# Side-chain swaps in a nanobody against a Brevibacterium metallophosphoesterase family protein

A surface that mixes carboxylates with nonpolar side chains poses two problems at once. Burying an acid costs it water, which a binder must replace with polar partners, while the nonpolar patches beside it call for a close fit in shape. The site considered here is such a surface, formed largely by loops and a helix of a metallophosphoesterase family protein from Brevibacterium. All structures and binding effects described below are computed predictions, and none is a laboratory measurement.

The target, which may be one domain of the protein: MSTRFFTSDLHLGHDFVARTRGFDSADEHDAAILDAWASTVGARDQVWVLGDLTMSDHRRAIEQIAKLPGTKHLIAGNHDACHPMHRRAHTRQREYFAAFESVQTMATMKIADQKVLLSHFPYTGDHAGTNDRYPHVRLRDEGYPLLCGHVHDEWAIQEAQFNVGVDVAEAFAPFAEPAIAAWLKERT

The starting nanobody: QVQLVESGGGLVQAGDSLRVSCAGSGFTFDVYRMGWFRQAPGKEREFVASISTTGRPTYADSVRGRFTISRDNAESMMYLQMNSLKPEDTAVYYCAATLVGGPFEVDPKRYSYWGQGTQVTVSS

Computed backbone of the complex, before any changes:
Amino acid sequence: MSTRFFTSDLHLGHDFVARTRGFDSADEHDAAILDAWASTVGARDQVWVLGDLTMSDHRRAIEQIAKLPGTKHLIAGNHDACHPMHRRAHTRQREYFAAFESVQTMATMKIADQKVLLSHFPYTGDHAGTNDRYPHVRLRDEGYPLLCGHVHDEWAIQEAQFNVGVDVAEAFAPFAEPAIAAWLKERT
Amino acid sequence: QVQLVESGGGLVQAGDSLRVSCAGSGFTFDVYRMGWFRQAPGKEREFVASISTTGRPTYADSVRGRFTISRDNAESMMYLQMNSLKPEDTAVYYCAATLVGGPFEVDPKRYSYWGQGTQVTVSS
């Protein structure tokens, strides 16, 4: 029986982010992130990555993820070269298929018999300050539960929004669908 | 209805041991990180210990080596064994639960469910 997992904001290869997460180097950080995934996800499982794989070396990040277990689906974020907010995104999607079975900007799925939306961006909220950046790529809040990233450690759960980023995950590991299902049941 | 119910508090002398328990009901206990917080009169609620879904503990510096947190997922119970108690351990002890981890395990704002508290008093 396969399980769906959710994660976001890996930021592989990023020295500053690595230090804010308590690592001495990007190499130690990346090893911990990749190990958390590999020790949690089985070969038959799915992993939905809600964006921001890296800020710089996209090829290296894709190669690292390709070696990890599970069938992978990307929901692109603002730092992913394939996100349509970037002028050249239409030329940057094919390279992601080396690791991912799909590349999208949002998705819909059913969890605990509820329609749930997936997006890198929350309906409201931002990490980088008081103003919500990128309003043109955010989904309109019509009442559906949303799995998202982008806000890093600013919040974990806010109303109908569940941040699946590694900054709010136990030991940086992907969130399993049962944890999302528990949250959805508590809301109703 | 989600409920967390603490028990086992009481009055003890410095140097004694005490075990407090937390019973969870109305939710899927084993997918939650569980924690103990305490609050002395006139002070802010402070982190004591937490335990991951798989049993990995984290402790505040002030209690490390004296307190032991544990959980029994089959019975939906969490425990705090408090040894070598000091008067400064006097507080109301609260059980709490959260779906999230990371640096937030020490932040009471990140816990979704709370118990009513159990009083622990350590006399000199």

Numbering is sequential along each chain and follows no antibody scheme. Each variant is compared with its parent, the best design up to that point. Swapped residues always belong to the binder.

## Phe27→His + Leu99→Phe

Relative to the parent, Phe27→His + Leu99→Phe makes the nanobody a far poorer predicted binder. In CDR3, Leu99 rests against the target's helical Ala179 and Trp183, whereas Phe27 in CDR1 has no lasting contact with the target. The variant cannot be placed with confidence. A rigid ring may fit badly where leucine sits, or histidine may unsettle CDR1, but the two effects cannot be separated.

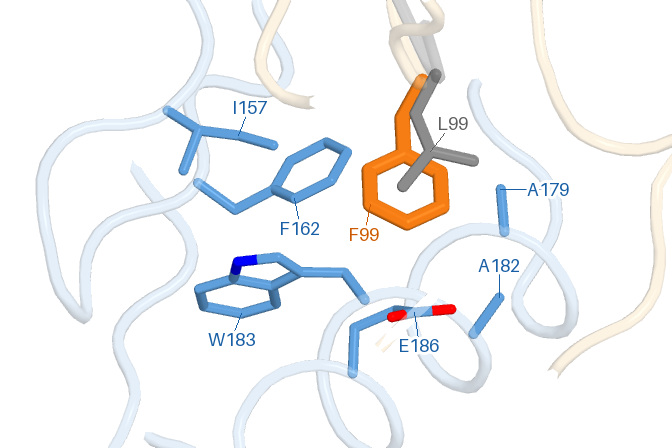
Leu99→Phe near target Ala179, Ala182 and Trp183, with the old side chain in gray, the new one in orange and target residues in blue. Here and below, any dashes link polar atoms that lie close in one sampled model; some don't hold up in repeat predictions, and the text doesn't count them.

## Val100→Glu

When Val100→Glu is introduced into the parent, predicted binding declines. This CDR3 valine lies against target Ala156, and with glutamate no reliable binding geometry emerges. The swap probably trades a useful nonpolar contact for a negative charge beside an already acidic loop.

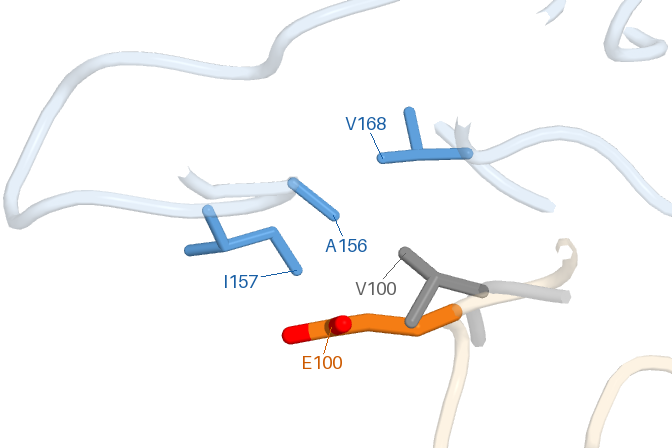
Val100→Glu beside target Ala156, Ile157 and Val168.

## Tyr32→Phe

Tyr32→Phe leaves the binder's modelled hold on the target much looser. In the parent, this CDR1 tyrosine hydrogen-bonds to target Glu186, while the variant's position on the target is uncertain. Since phenylalanine lacks only the hydroxyl, that hydrogen bond is likely an important anchor.

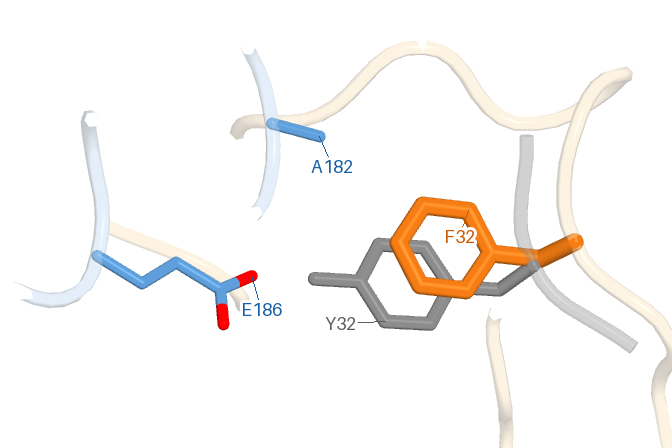
Tyr32→Phe beside target Ala182 and Glu186.

## Ser52→Asn + Gly101→Asp

Ser52→Asn + Gly101→Asp appears to impair predicted binding severely. Ser52 in CDR2 touches and hydrogen-bonds to target Glu170, and Gly101 in CDR3 pairs its backbone with that of target Val168. The variant has no trustworthy modelled arrangement. An aspartate so near Glu170 could be repelled, although asparagine may share the blame.

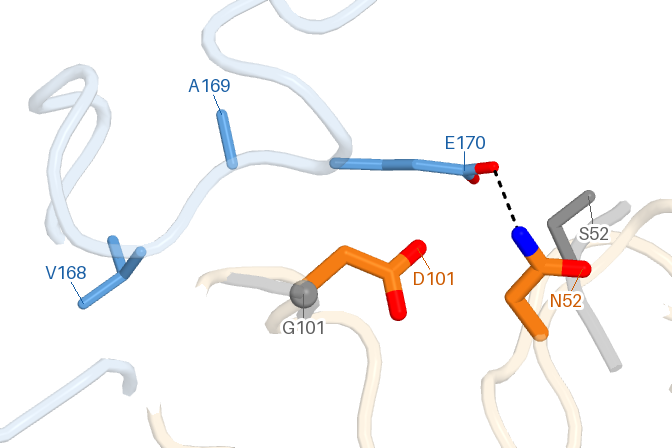
Ser52→Asn + Gly101→Asp near target Val168, Ala169 and Glu170.

## Tyr113→Lys

For Tyr113→Lys, the computed binding verdict is favorable. Tyr113 in CDR3 leans on target Glu186 and hydrogen-bonds to it, and lysine replaces these contacts with a salt bridge. A flexible, positively charged side chain seems to suit this carboxylate better than a neutral phenol does. This variant becomes the parent.

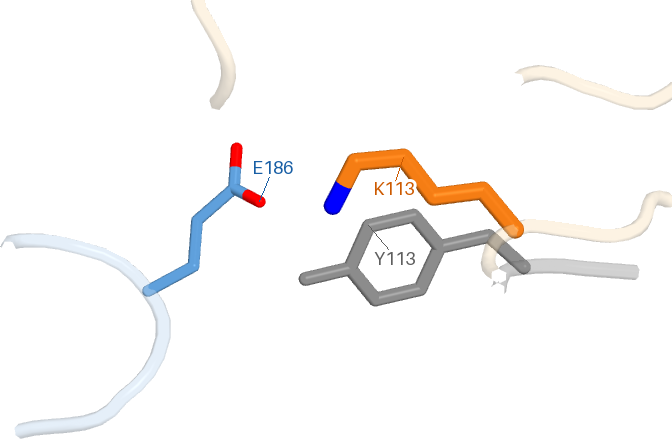
Tyr113→Lys beside target Glu186.

## Arg110→Ala

Compared with the parent, Arg110→Ala gives a much better predicted binder. The CDR3 arginine only grazes the target loop from Asp153 to Ala156, and alanine makes no persistent contact. The gains lie elsewhere: binder Tyr32 now presses against target Ala182 and Glu186, and binder Val100 reaches target Ile157. Removing a long side chain that forms no salt bridge may let the rest of the interface settle. Ala110 is carried forward with Lys113.

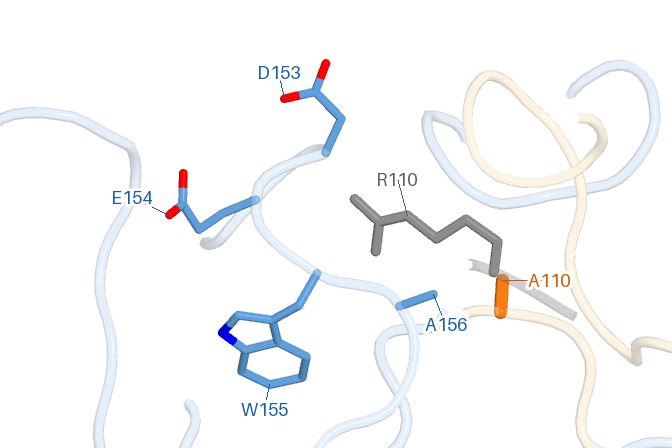
Arg110→Ala near target Asp153, Glu154, Trp155 and Ala156.

## Leu99→Trp + Gly102→Asn

With Leu99→Trp + Gly102→Asn in the parent, predicted binding falls sharply. Leu99 now nestles against target Ala179, Ala182 and Trp183, while Gly102 in CDR3 skims target Asp167, Val168 and Ala169. No dependable placement is found for the variant. Both variants with an aromatic residue at 99 thus fare badly, which hints at limited room, but each carries a second swap that could be responsible.

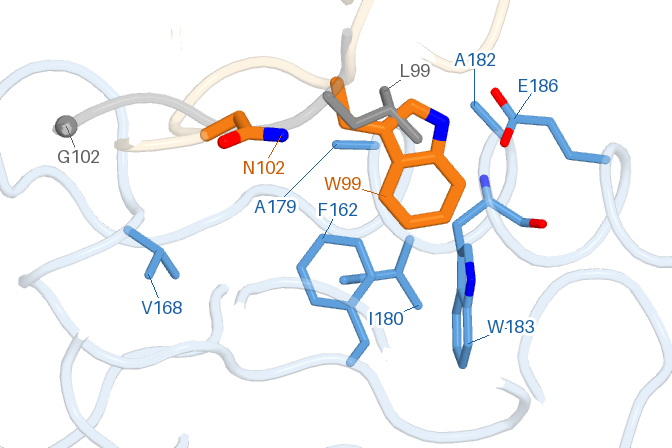
Leu99→Trp + Gly102→Asn, with the variant laid onto the earlier design's pose, near target Phe162, Val168, Ala179 and Trp183.

## Gly101→Leu + Lys113→His

Gly101→Leu + Lys113→His greatly loosens the binder's computed grip. Leucine loses the backbone hydrogen bond to target Val168 and only brushes that residue, Ala169, Glu170 and Phe175. Histidine touches and hydrogen-bonds to target Glu186, but the salt bridge is gone.

The surrounding contacts also shift. Binder Gly102 takes over the bond to Val168, and binder Thr54 gains one to Glu170. Meanwhile binder Leu99, Phe104 and Ser112 lose their contacts with target Ala179, Trp155 and Glu186, respectively. Displacement of CDR3 by leucine and the lost charge are both plausible causes.

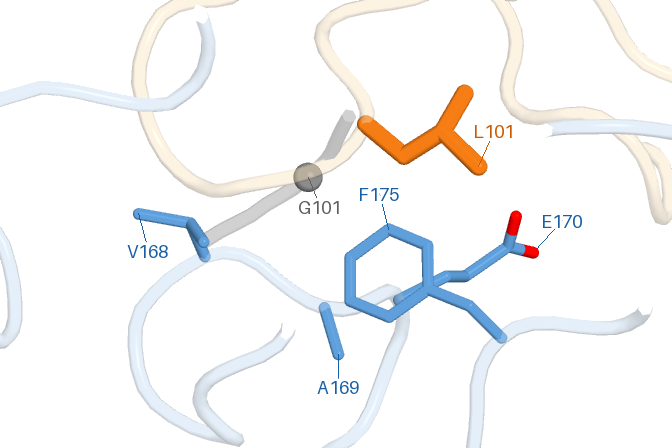
Gly101→Leu beside target Val168, Ala169, Glu170 and Phe175.

## Ser52→Asn

On its own, Ser52→Asn appears to weaken modelled binding. Asparagine still touches target Glu170 but loses serine's hydrogen bond, and the backbone of binder Thr53 loses its bond to the same glutamate. The longer amide probably disturbs the local fit. This swap may therefore have contributed to the earlier decline alongside Gly101→Asp.

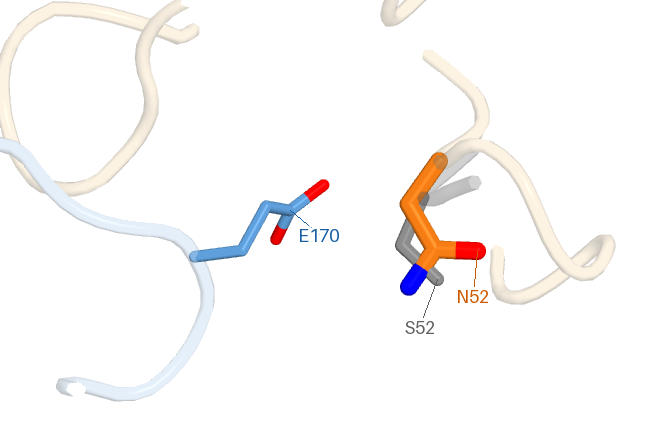
Ser52→Asn beside target Glu170.

## Ser112→Tyr

The predicted verdict on Ser112→Tyr is strongly unfavorable. In the parent, this CDR3 serine hydrogen-bonds to target Glu186, whereas tyrosine lies against target Ile157. Both side chains carry a hydroxyl, but tyrosine holds it much farther from the backbone, presumably too far to serve the same acid. The new nonpolar contact does not appear to compensate.

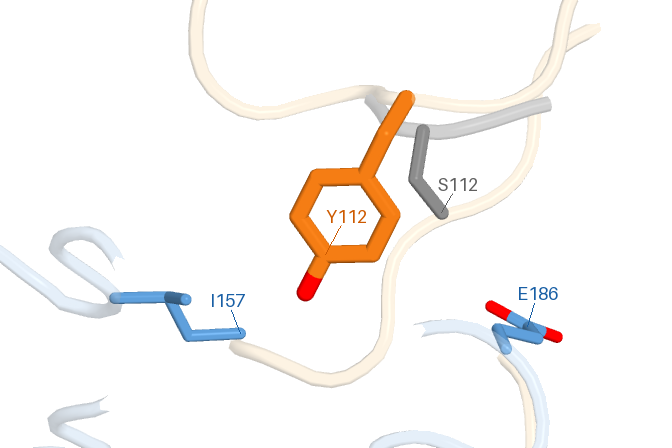
Ser112→Tyr near target Ile157 and Glu186.

## Gly101→Ala + Pro103→Arg

Relative to the parent, Gly101→Ala + Pro103→Arg makes the nanobody a better predicted binder. Alanine preserves the backbone bond to target Val168 and adds contact with Glu170. Pro103 in CDR3 scarcely meets target Asp153 and Asp167, but arginine lies along Asp153, forms a salt bridge with it, and hydrogen-bonds to the backbones of Asp153 and Glu154.

Binder Leu99 also gains contact with target Phe162, while binder Ser52 and Thr53 let go of Glu170. A methyl group seems small enough to fit at 101, and arginine complements the acidic loop, but neither swap can be credited alone. Both pass into the new parent.

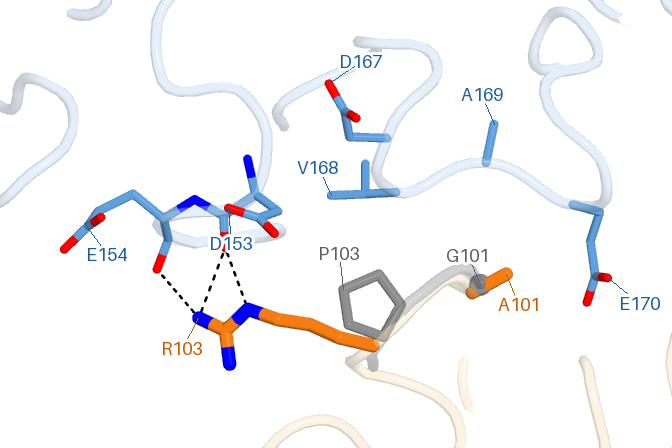
Gly101→Ala + Pro103→Arg near target Asp153, Glu154, Val168 and Glu170.

## Phe104→Asn

When Phe104→Asn is introduced, computed binding drops steeply. The CDR3 phenylalanine sits against target Asp153, Trp155, Ala156 and Val168, and asparagine keeps no stable contact. Binder Ala101 also loses its contact with Glu170, and binder Arg103 loses its packing and backbone hydrogen bond at Asp153. The ring probably both covers a largely nonpolar patch and braces its neighbors.

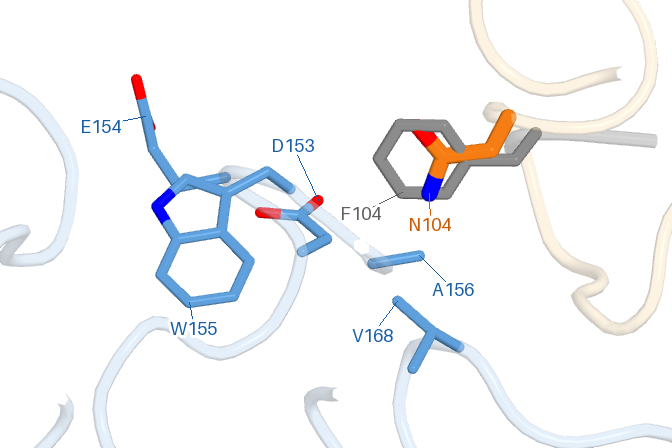
Phe104→Asn among target Asp153, Trp155, Ala156 and Val168.

## Arg103→Lys

Arg103→Lys leaves the predicted hold on the target about as it was. Lysine still lies against target Asp153 and hydrogen-bonds to its backbone, though it lacks the salt bridge and the bond to the Glu154 backbone. A long, positive side chain may matter more here than the exact bonding pattern. The parent keeps arginine.

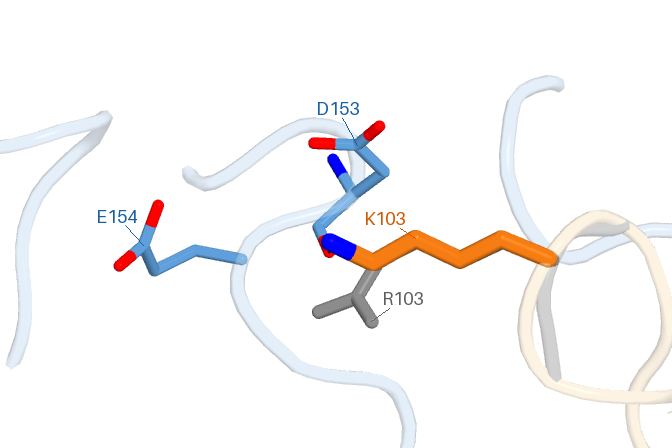
Arg103→Lys beside target Asp153 and Glu154.

## Arg33→Met

Arg33→Met appears to have little effect on predicted binding. The CDR1 arginine forms a salt bridge with target Glu170, which methionine hardly reaches. However, binder Ser52 regains contact with that glutamate, and binder Thr53 hydrogen-bonds to it through both backbone and side chain. These CDR2 contacts may offset the loss. The swap is not adopted.

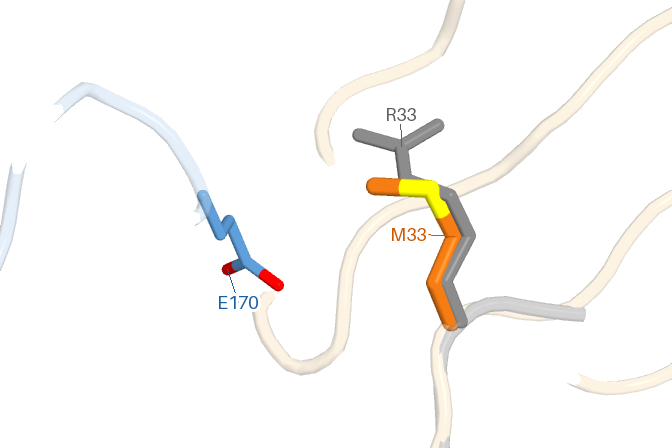
Arg33→Met beside target Glu170.

## Arg33→Asn

For Arg33→Asn, the computed verdict is neutral. Asparagine likewise gives up the salt bridge and makes only glancing contact with target Glu170, while binder Ser52 again settles against it, this time without new bonds from Thr53. Since both a polar and a nonpolar replacement are tolerated, the salt bridge seems to offer little net benefit. The parent is unchanged.

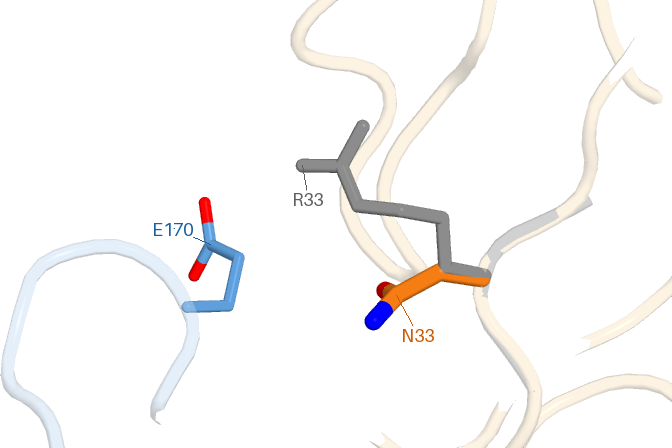
Arg33→Asn beside target Glu170.

## Tyr32→His

Against the parent, Tyr32→His yields a poorer predicted binder. Histidine retains a hydrogen bond to target Glu186, but its smaller ring loses tyrosine's packing against Ala182 and Glu186. Together with the earlier phenylalanine variant, this suggests that the position needs both a hydrogen-bonding group and a ring that reaches the helix. Tyrosine stays.

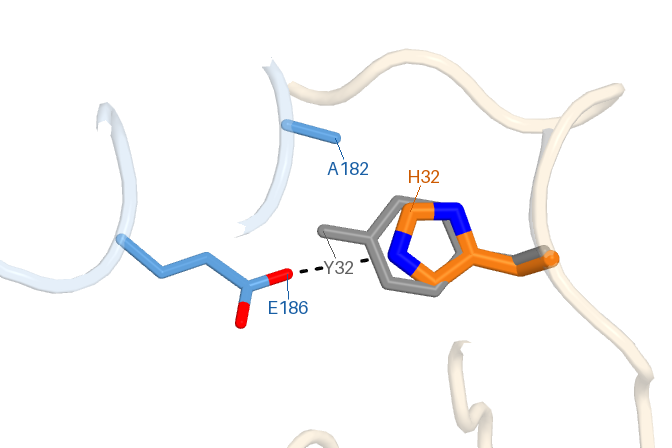
Tyr32→His beside target Ala182 and Glu186.

## The final design

The best design carries Gly101→Ala + Pro103→Arg + Arg110→Ala + Tyr113→Lys, all in CDR3. It is predicted to bind far better than the starting nanobody, and its interface is modelled with confidence.

Final sequence: QVQLVESGGGLVQAGDSLRVSCAGSGFTFDVYRMGWFRQAPGKEREFVASISTTGRPTYADSVRGRFTISRDNAESMMYLQMNSLKPEDTAVYYCAATLVAGRFEVDPKAYSKWGQGTQVTVSS

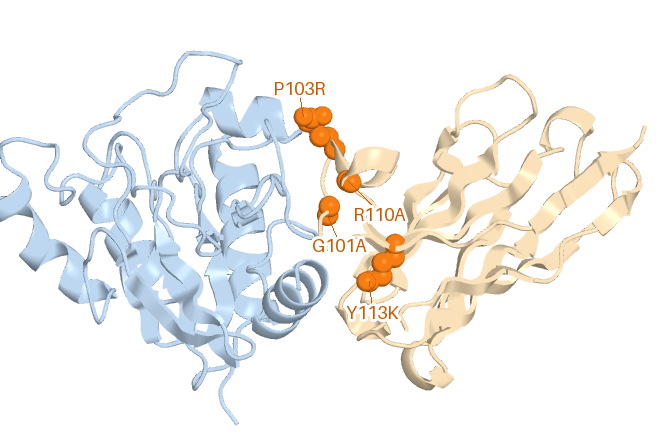
The whole final complex, with the target in pale blue, the binder in pale orange and the side chains that differ from the start as orange spheres.

## What the target asks of a binder

At the target's helix, the predictions favor surrounding Glu186 with well-placed donors: tyrosine at binder position 32, a short hydroxyl side chain at 112 and lysine at 113. Nonpolar contact comes from binder Val31 on target Pro178 and Ala179, and from binder Leu99 on target Phe162, Ala179, Ala182 and Trp183.

Along the target's loops, they favor a large hydrophobic ring at binder position 104 and valine at 100, against target Ala156 and Ile157. The preferred combination also has a small residue at 101, keeping the backbone bond to target Val168, and arginine or lysine at 103, facing target Asp153. Positive charge is not useful everywhere, however, since alanine outperforms arginine at 110 and the charge at 33 seems dispensable.

The predictions argue against glutamate at 100, asparagine at 52 or 104, tyrosine at 112, and phenylalanine or histidine at 32. Aromatic residues at 99 and acidic or bulky ones at 101 also merit caution, although they appear only in combination with other swaps.